# Minibinder variants against a type I restriction enzyme R protein domain

The target is the Type I restriction enzyme R protein N-terminal domain-containing protein.

Target sequence: MELKDEIGQFAVRIKKMLPQVQSEDLTRNALVMPFIQILGFDPSEVQSEAVLDFGVKKSKKVDYTIMKDGEPTILVECKHHNDNLDIHDSRLSKYFRKTKAKYGLLTNGLVYRFYTEKMVRSKKNQEPLFEFKITDTKAAIIAKMIEDHKDYFNVDQKTNVAS

Starting binder sequence: SEAERRVRRLLRQLRRAREAGDVDRALEIIRQAFAILAASDEPEMIRIGKRVRPLYVEDLYREIDQQ

Backbone model:
């Protein structure tokens, strides 16, 4: 099945289940994690509520960390699907100071905003590298955005190849 | 900067491609611009990125509609 077809089917499911997604926990588990898996990340490569090593303690966790060879690569912050996404209110910049991750994902399960670590740390411009809304943006558009920007994530060099 | 000059040249090419209705060329130019913009946190490059991202989305929709 092509990526655009998987995204399209998932978008239909989201529209039907959205009234029942009443918490941030449900947003993470029902909206965000399934989409991360559609993007090709194995569940073993995604660490939930990770305690980042060296200087990051339990009170400063990101919601998910996509791992490559034991190293954090993408930091993921999830909000409730009704929340506006403002990078100024996110914890991503704080976590980037404590990890080697180069990319950030800010999402409410519907809108996905992708950033480089430099963009988050600069705080001068809060526009994402790219963004989409899974229920509004056509699945073919989302799939093309993902393909156009896979190189920025560099998350699948060895461990994300089909297992 | 050299990166800024290259992006500005790409923006001129992008405008011409869009005016000509050449959606494939416009998207290729945007992809090249993103590679440079993503590598920079300079204020001018951030400003340019704000301008390019809506055009990227618009041109992706045009590409799909031409299919």
């Amino acid at each position: 099945m092509e990526l655009k077809d998987e995204i399209g089917q998932f978008a239909v499911r989201i529209k039907k289940m959205l009234p029942q997604v009443q918490s941030e926990d449900l947003t993470r588990n029902a909206l965000v994690m399934p989409f991360i898996q559609i993007l090709g990340f194995d569940p073993s490569e995604v660490q939930s509520e990770a305690v980042l090593d060296f200087g990051v303690k339990k009170s400063k966790k990101v919601d998910y960390t996509i791992m490559k060879d034991g190293e954090p690569t993408i930091l993921v912050e999830c909000k409730h699907h009704n929340d506006n996404l403002d990078i100024h209110d996110s914890r991503l910049s704080k976590y980037f100071r404590k990890t080697k991750a180069k990319y950030g994902l800010l999402t409410n399960g519907l809108v996905y905003r992708f950033y480089t670590e430099k963009m988050v740390r600069s705080k001068k411009n809060q526009e994402p590298l790219f963004e989409f809304k899974i229920t509004d943006t056509k699945a073919a558009i989302i799939a093309k955005m993902i393909e156009d920007h896979k190189d920025y994530f560099n998350v699948d060099q060895k461990t994300n190849v089909a297992s | 900067s050299e990166a800024e000059r290259r992006v500005r040249r790409l923006l001129r090419q992008l405008r011409r491609a869009r005016e000509a209705g050449d959606v494939d060329r416009a998207l290729e130019i945007i992809r090249q611009a993103f590679a440079i913009l993503a590598a920079s946190d300079e204020p001018e490059m951030i400003r340019i990125g704000k301008r390019v991202r809506p055009l990227y989305v618009e041109d992706l929709y045009r590409e799909i509609d031409q299919q």

All structures and binding outcomes here are computed predictions, not measurements.

## The binder's third helix

What is the expected affinity change for the Glu63Trp+Ile64Phe variant?

Result: A decrease, so the starting design is kept. Both mutations put aromatic rings near the end of helix 3. Neither design can be placed reliably on the target, so contacts cannot explain the difference.

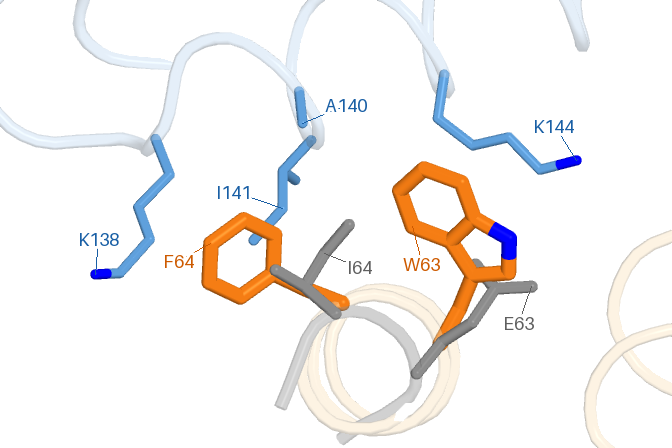
Glu63Trp+Ile64Phe near target Lys138, Ala140, Ile141 and Lys144, with old side chains gray, new ones orange and target residues blue. The close-ups each come from a single predicted structure, whose polar contacts are dashed; the text counts only contacts that most of the models share.

Does Tyr61Gln give the target a stronger predicted partner than the starting design?

Result: Yes, a far stronger one, which becomes the best design so far. The binder now has a well-defined position, in which its Gln61 hydrogen-bonds to target Lys138 and rests against Lys138 and Ile141. A slim, flexible amide probably suits this lysine better than a bulky ring does.

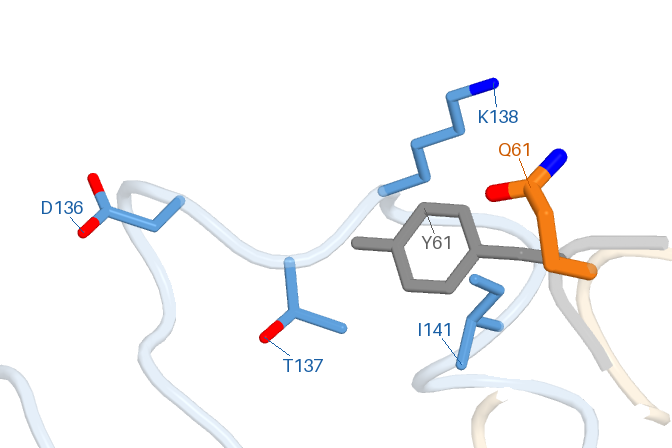
Tyr61Gln with target Asp136, Thr137, Lys138 and Ile141.

With Gln61 in place, is the Glu63Trp variant predicted to bind worse?

Result: Yes, far worse. Binder Glu63 lies against target Lys144 and forms a salt bridge with it, while the tryptophan variant has no reliable binding mode. This variant alone cannot separate lost charge from added bulk.

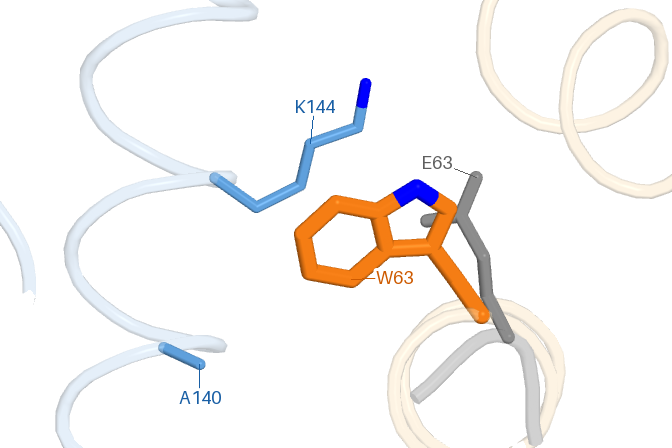
Glu63Trp beside target Ala140 and Lys144.

Is modelled binding impaired by Tyr56Gln?

Result: Yes, severely. Binder Tyr56 packs against target Met145 and His149 and hydrogen-bonds to Asp148. With glutamine the complex becomes uncertain, which suggests that an amide cannot replace the broad surface and reach of tyrosine.

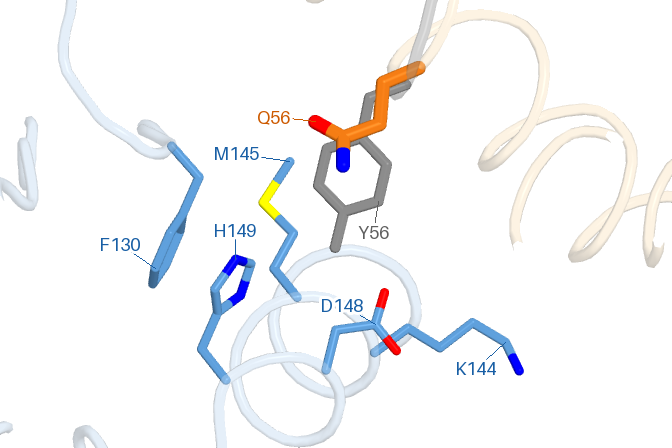
Tyr56Gln overlaid on the earlier design's pose, near target Met145, Asp148 and His149.

How is affinity expected to change with Gln61Ile?

Result: It falls sharply, and the binder loses its defined position. Isoleucine cannot make the side-chain hydrogen bond that Gln61 offers target Lys138. Since tyrosine also does poorly here, nonpolar surface near target Ile141 appears insufficient.

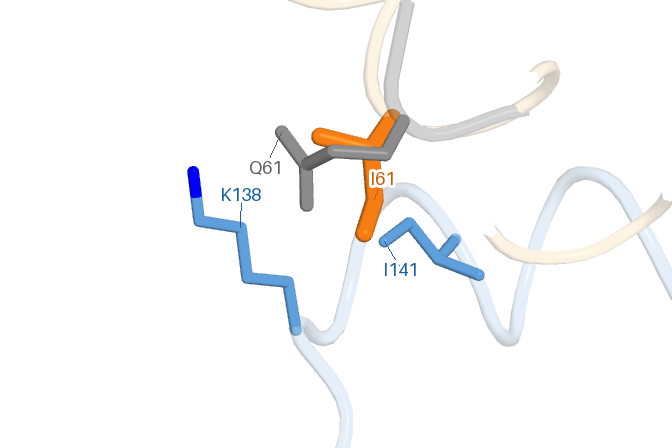
Gln61Ile with target Lys138 and Ile141.

Does Ile64Phe make a stronger predicted partner than the best design so far?

Result: No, a weaker one. Binder Ile64 sits against target Ala140, Ile141 and Lys144, while phenylalanine trades Lys144 for Lys138. Binder Gln61 and Glu63 lose their packing against target Lys138 and Lys144, respectively, and binder Arg31 comes near the similarly charged Lys144. The larger ring seems to disturb its neighbors' fit.

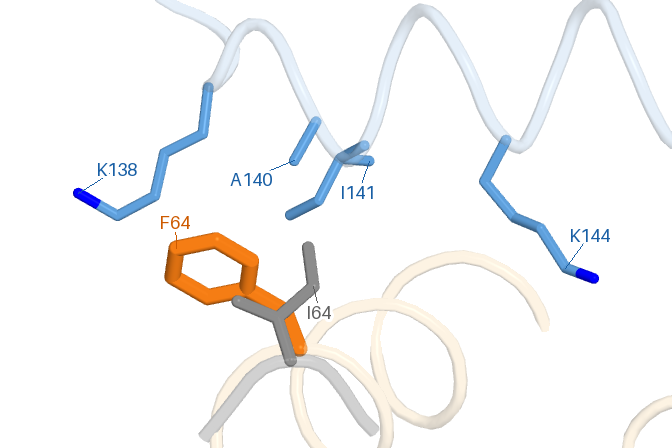
Ile64Phe among target Lys138, Ala140, Ile141 and Lys144.

Is the Arg53Val variant expected to bind the target worse?

Result: Yes, much worse. Binder Arg53 lies along target Glu127 and Leu129 and hydrogen-bonds to the backbone of Pro128 and Leu129. Valine yields no dependable complex, plausibly because its short, nonpolar side chain cannot donate hydrogen bonds.

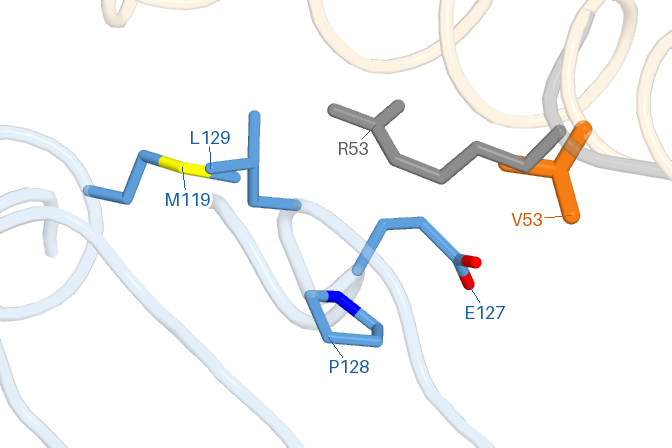
Arg53Val overlaid on the earlier design's pose, near target Glu127, Pro128 and Leu129.

## Toward either end of helix 3

Does Gly49Leu impair predicted binding?

Result: Not at all; it enhances it, and Leu49 joins Gln61 in the best design so far. Glycine makes no consistent target contact, whereas leucine brushes target Met119, Glu127, Pro128 and Leu129. Binder Phe34 also gains packing against Leu129. Leucine's own contacts are light, so its greater tendency to form a helix may contribute.

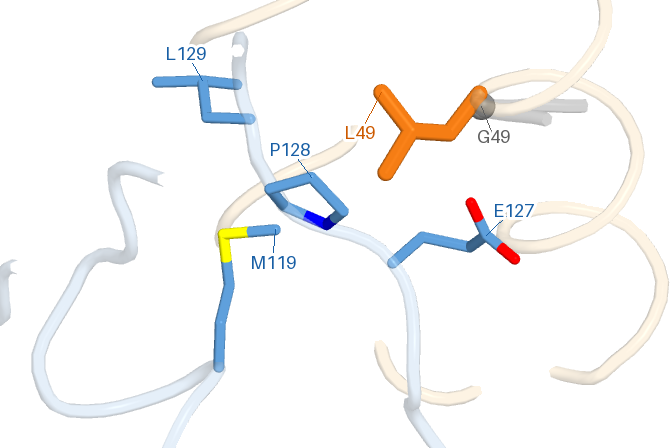
Gly49Leu with target Met119, Glu127, Pro128 and Leu129.

What affinity change is expected from Ile64Ala?

Result: A decrease. Isoleucine reaches target Ala140, Ile141 and Lys144, but alanine keeps no steady hold on the target. A lone methyl group is probably too small to cover this patch.

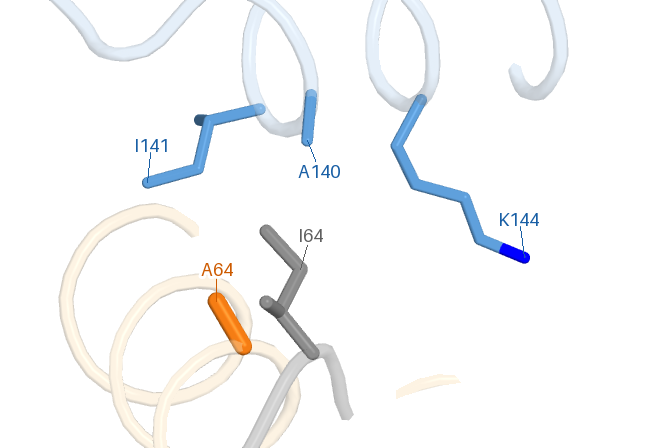
Ile64Ala opposite target Ala140, Ile141 and Lys144.

Now that the binder carries Leu49, does Ile64Phe give the target a stronger modelled partner?

Result: No, again a weaker one. The ring once more exchanges target Lys144 for Lys138, and binder Arg31 approaches Lys144, where the positive charges may repel. Together with the alanine result, this points to a preference for a medium-sized hydrophobic side chain.

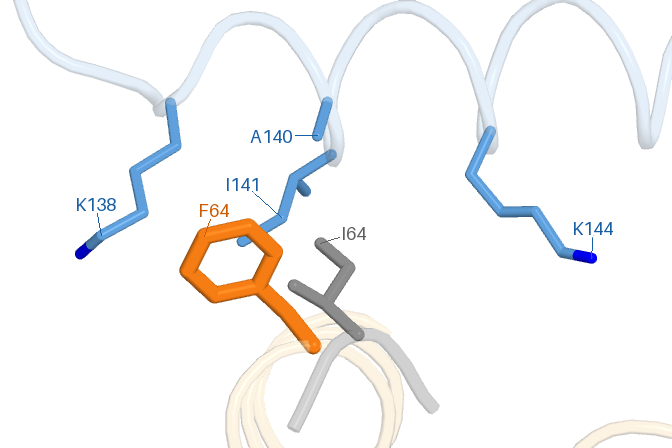
Ile64Phe with target Lys138, Ala140, Ile141 and Lys144.

## Charged positions in the binder's loop and helix 3

Is the Asp41Leu+Arg53Asn variant predicted to bind worse?

Result: Yes, far worse. In the best design so far, the loop residue Asp41 only grazes target Ser122. Binder Arg53 packs against target Glu127 and Pro128, with a salt bridge to the first and a hydrogen bond to the backbone of the second. The variant removes both binder charges and cannot be placed with confidence, but neither mutation is tested alone.

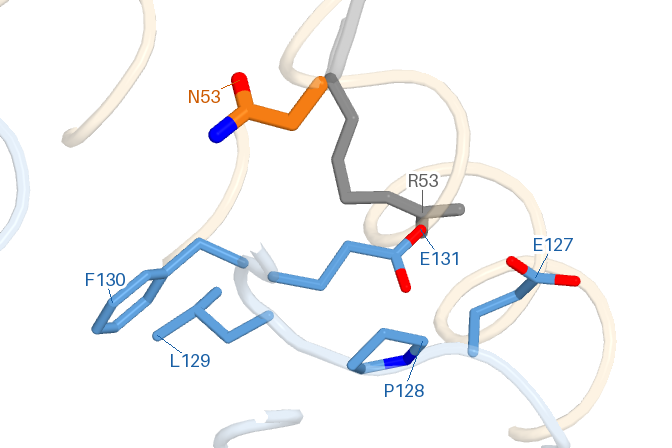
Arg53Asn overlaid on the earlier design's pose, near target Glu127, Pro128 and Leu129.

Is computed binding impaired by Glu63Gln?

Result: No, it is about the same, and Glu63 is retained. Glutamine gives up the salt bridge and only skims target Lys144. The charge therefore seems dispensable, and the earlier loss with tryptophan more likely reflects its bulk or hydrophobicity.

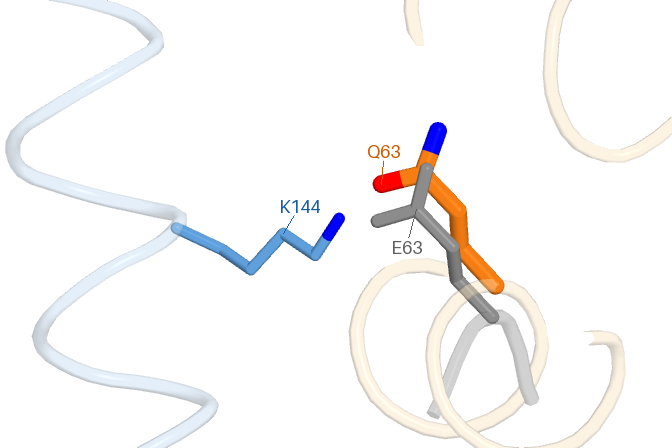
Glu63Gln beside target Lys144.

## Across binder helices 2 and 3

What is the expected effect of Arg31Leu+Tyr56Phe on affinity?

Result: A large decrease, with no settled binding mode. Binder Arg31, on helix 2, forms a salt bridge with target Asp148, and binder Tyr56 hydrogen-bonds to the same residue. Leucine and phenylalanine would leave that carboxylate without either partner, a plausible cause, though each mutation's share is unknown.

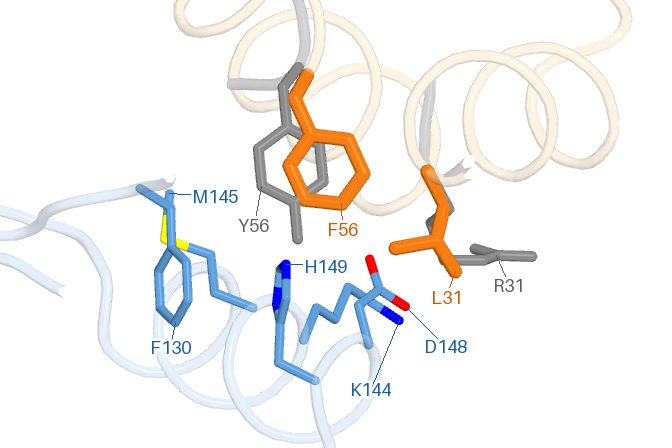
Arg31Leu+Tyr56Phe overlaid on the earlier design's pose, near target Met145, Asp148 and His149.

Is Leu60Glu+Glu63Ile predicted to make a stronger partner than the best design so far?

Result: No, a far weaker one, whose placement is uncertain. Binder Leu60 ordinarily nestles against target Lys144 and Met145, while Glu63 pairs with Lys144. Burying a charge at position 60 could be costly, but the isoleucine at 63 may also contribute.

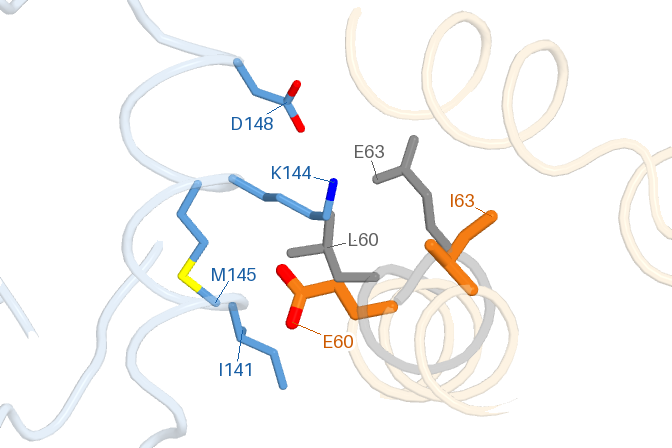
Leu60Glu+Glu63Ile overlaid on the earlier design's pose, near target Ile141, Lys144 and Met145.

Is the Tyr56Thr variant expected to bind worse?

Result: Yes, far worse, and no convincing complex emerges. Threonine keeps a hydroxyl group, but it is probably too short to reach target Asp148 or to cover Met145 and His149 as tyrosine does.

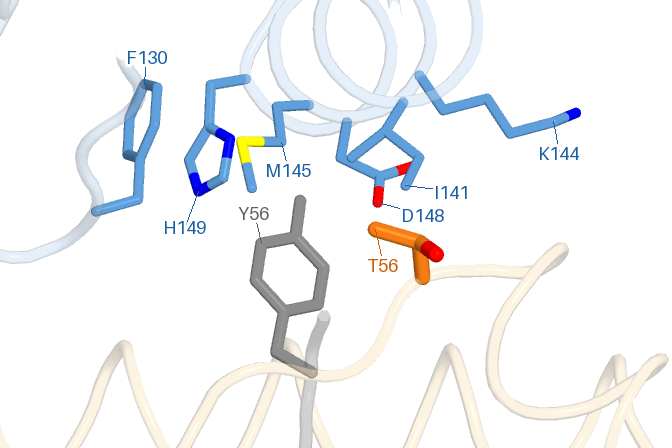
Tyr56Thr overlaid on the earlier design's pose, near target Met145, Asp148 and His149.

Is predicted binding impaired by Arg31Ser+Arg53Glu?

Result: Yes, greatly. The two binder arginines form salt bridges with target Asp148 and Glu127, respectively, and the variant lacking them has no clear position. Glutamate at 53 may also be repelled by Glu127, although the two mutations' effects cannot be separated.

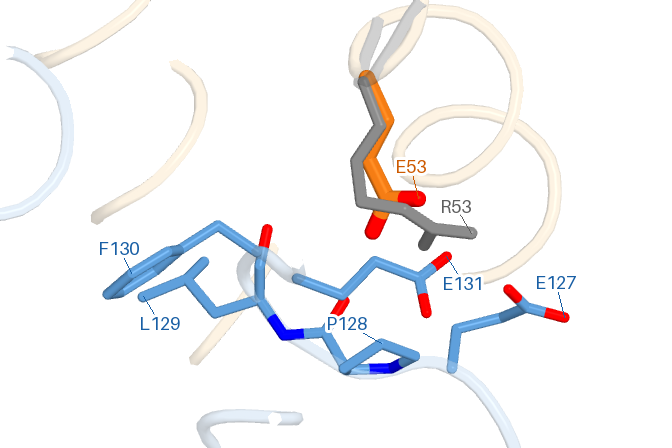
Arg53Glu overlaid on the earlier design's pose, near target Glu127, Pro128 and Glu131.

What happens to expected affinity with Tyr56Ile+Glu63Asp?

Result: It drops steeply, leaving the complex poorly defined. Isoleucine lacks the ring and hydroxyl that meet target Met145, His149 and Asp148, and aspartate shortens the reach toward target Lys144. The other substitutions at binder position 56 suggest that losing tyrosine could suffice, but aspartate is untested alone.

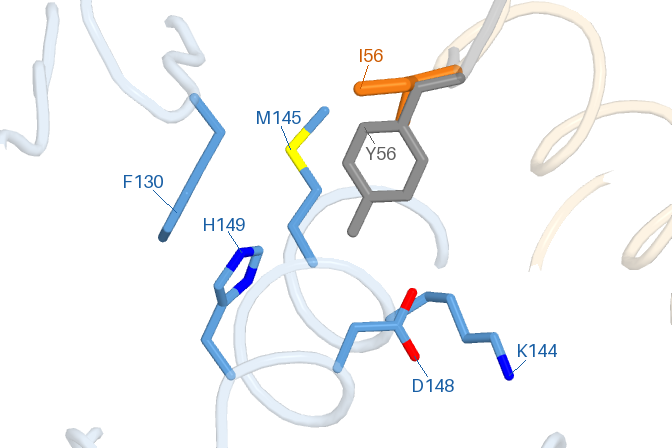
Tyr56Ile with target Met145, Asp148 and His149.

Does Leu60Tyr give the target a stronger predicted partner?

Result: No, a much weaker one. Leucine fits against target Lys144 and Met145, whereas tyrosine leaves the binder without a reliable placement. The space between the helices may be too tight for a large ring with a polar tip.

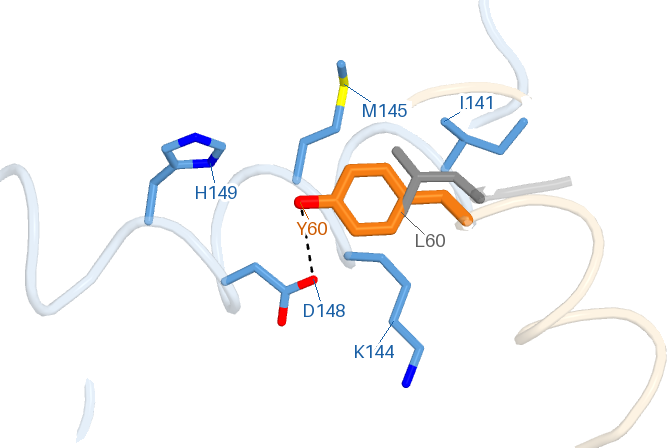
Leu60Tyr near target Ile141, Lys144, Met145 and Asp148.

Is the Phe34Leu+Arg53Asn variant predicted to bind the target worse?

Result: No, better, and both mutations are kept. Binder Phe34 packs against target Leu129, while Leu34 only brushes Leu129 and His149. Binder Asn53 replaces the salt bridge to target Glu127 with a hydrogen bond and still bonds to the Pro128 backbone, and binder Leu49 now settles against Glu127. Neither mutation can take sole credit. Asparagine also appears in the poorly ranked Asp41Leu+Arg53Asn, so the accompanying mutation matters.

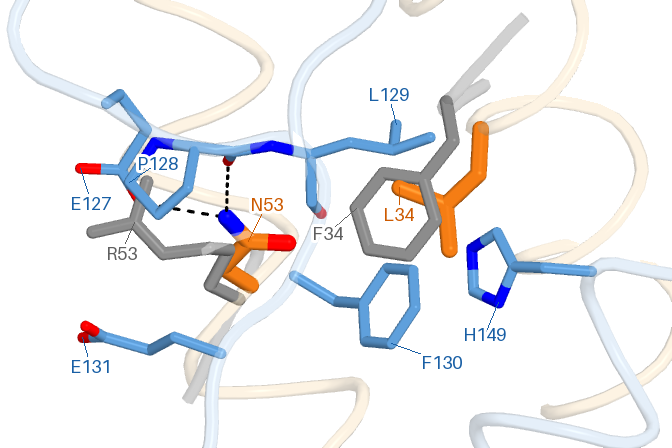
Phe34Leu+Arg53Asn with target Glu127, Pro128, Leu129 and His149.

## The whole interface

The best design overall is Phe34Leu+Gly49Leu+Arg53Asn+Tyr61Gln. It has a confidently modelled interface and is predicted to bind far better than the starting design.

Final binder sequence: SEAERRVRRLLRQLRRAREAGDVDRALEIIRQALAILAASDEPEMIRILKRVNPLYVEDLQREIDQQ

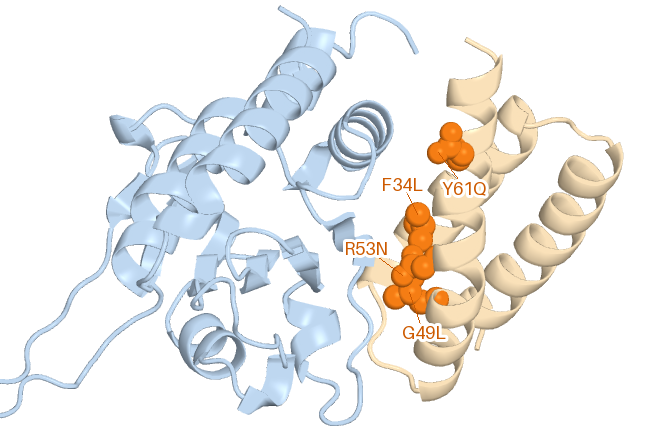
The final complex, with the target pale blue, the binder pale orange and side chains that differ from the start as orange spheres.

Along the target surface from Lys138 to His149, the predictions favor a binder helix with closely matched side chains. They favor tyrosine at 56 for target Met145, Asp148 and His149, leucine at 60 and isoleucine at 64 for the patch around target Ile141 and Lys144, and glutamine at 61 to hydrogen-bond with target Lys138. Binder position 63 accepts glutamate or glutamine. Binder Arg31 adds a salt bridge to target Asp148, though it is never changed alone.

At target Glu127 to Leu129, they favor leucine at binder position 49 and a hydrogen-bond donor at 53, either arginine or, better, asparagine paired with Leu34. Binder Ala38, Asp41, Ile46 and Lys50 supply further contacts nearby.

The predictions argue against replacing binder Tyr56, putting aromatic rings at 60, 61, 63 or 64, shrinking 64 to alanine, or using side chains that cannot hydrogen-bond at 53 or 61.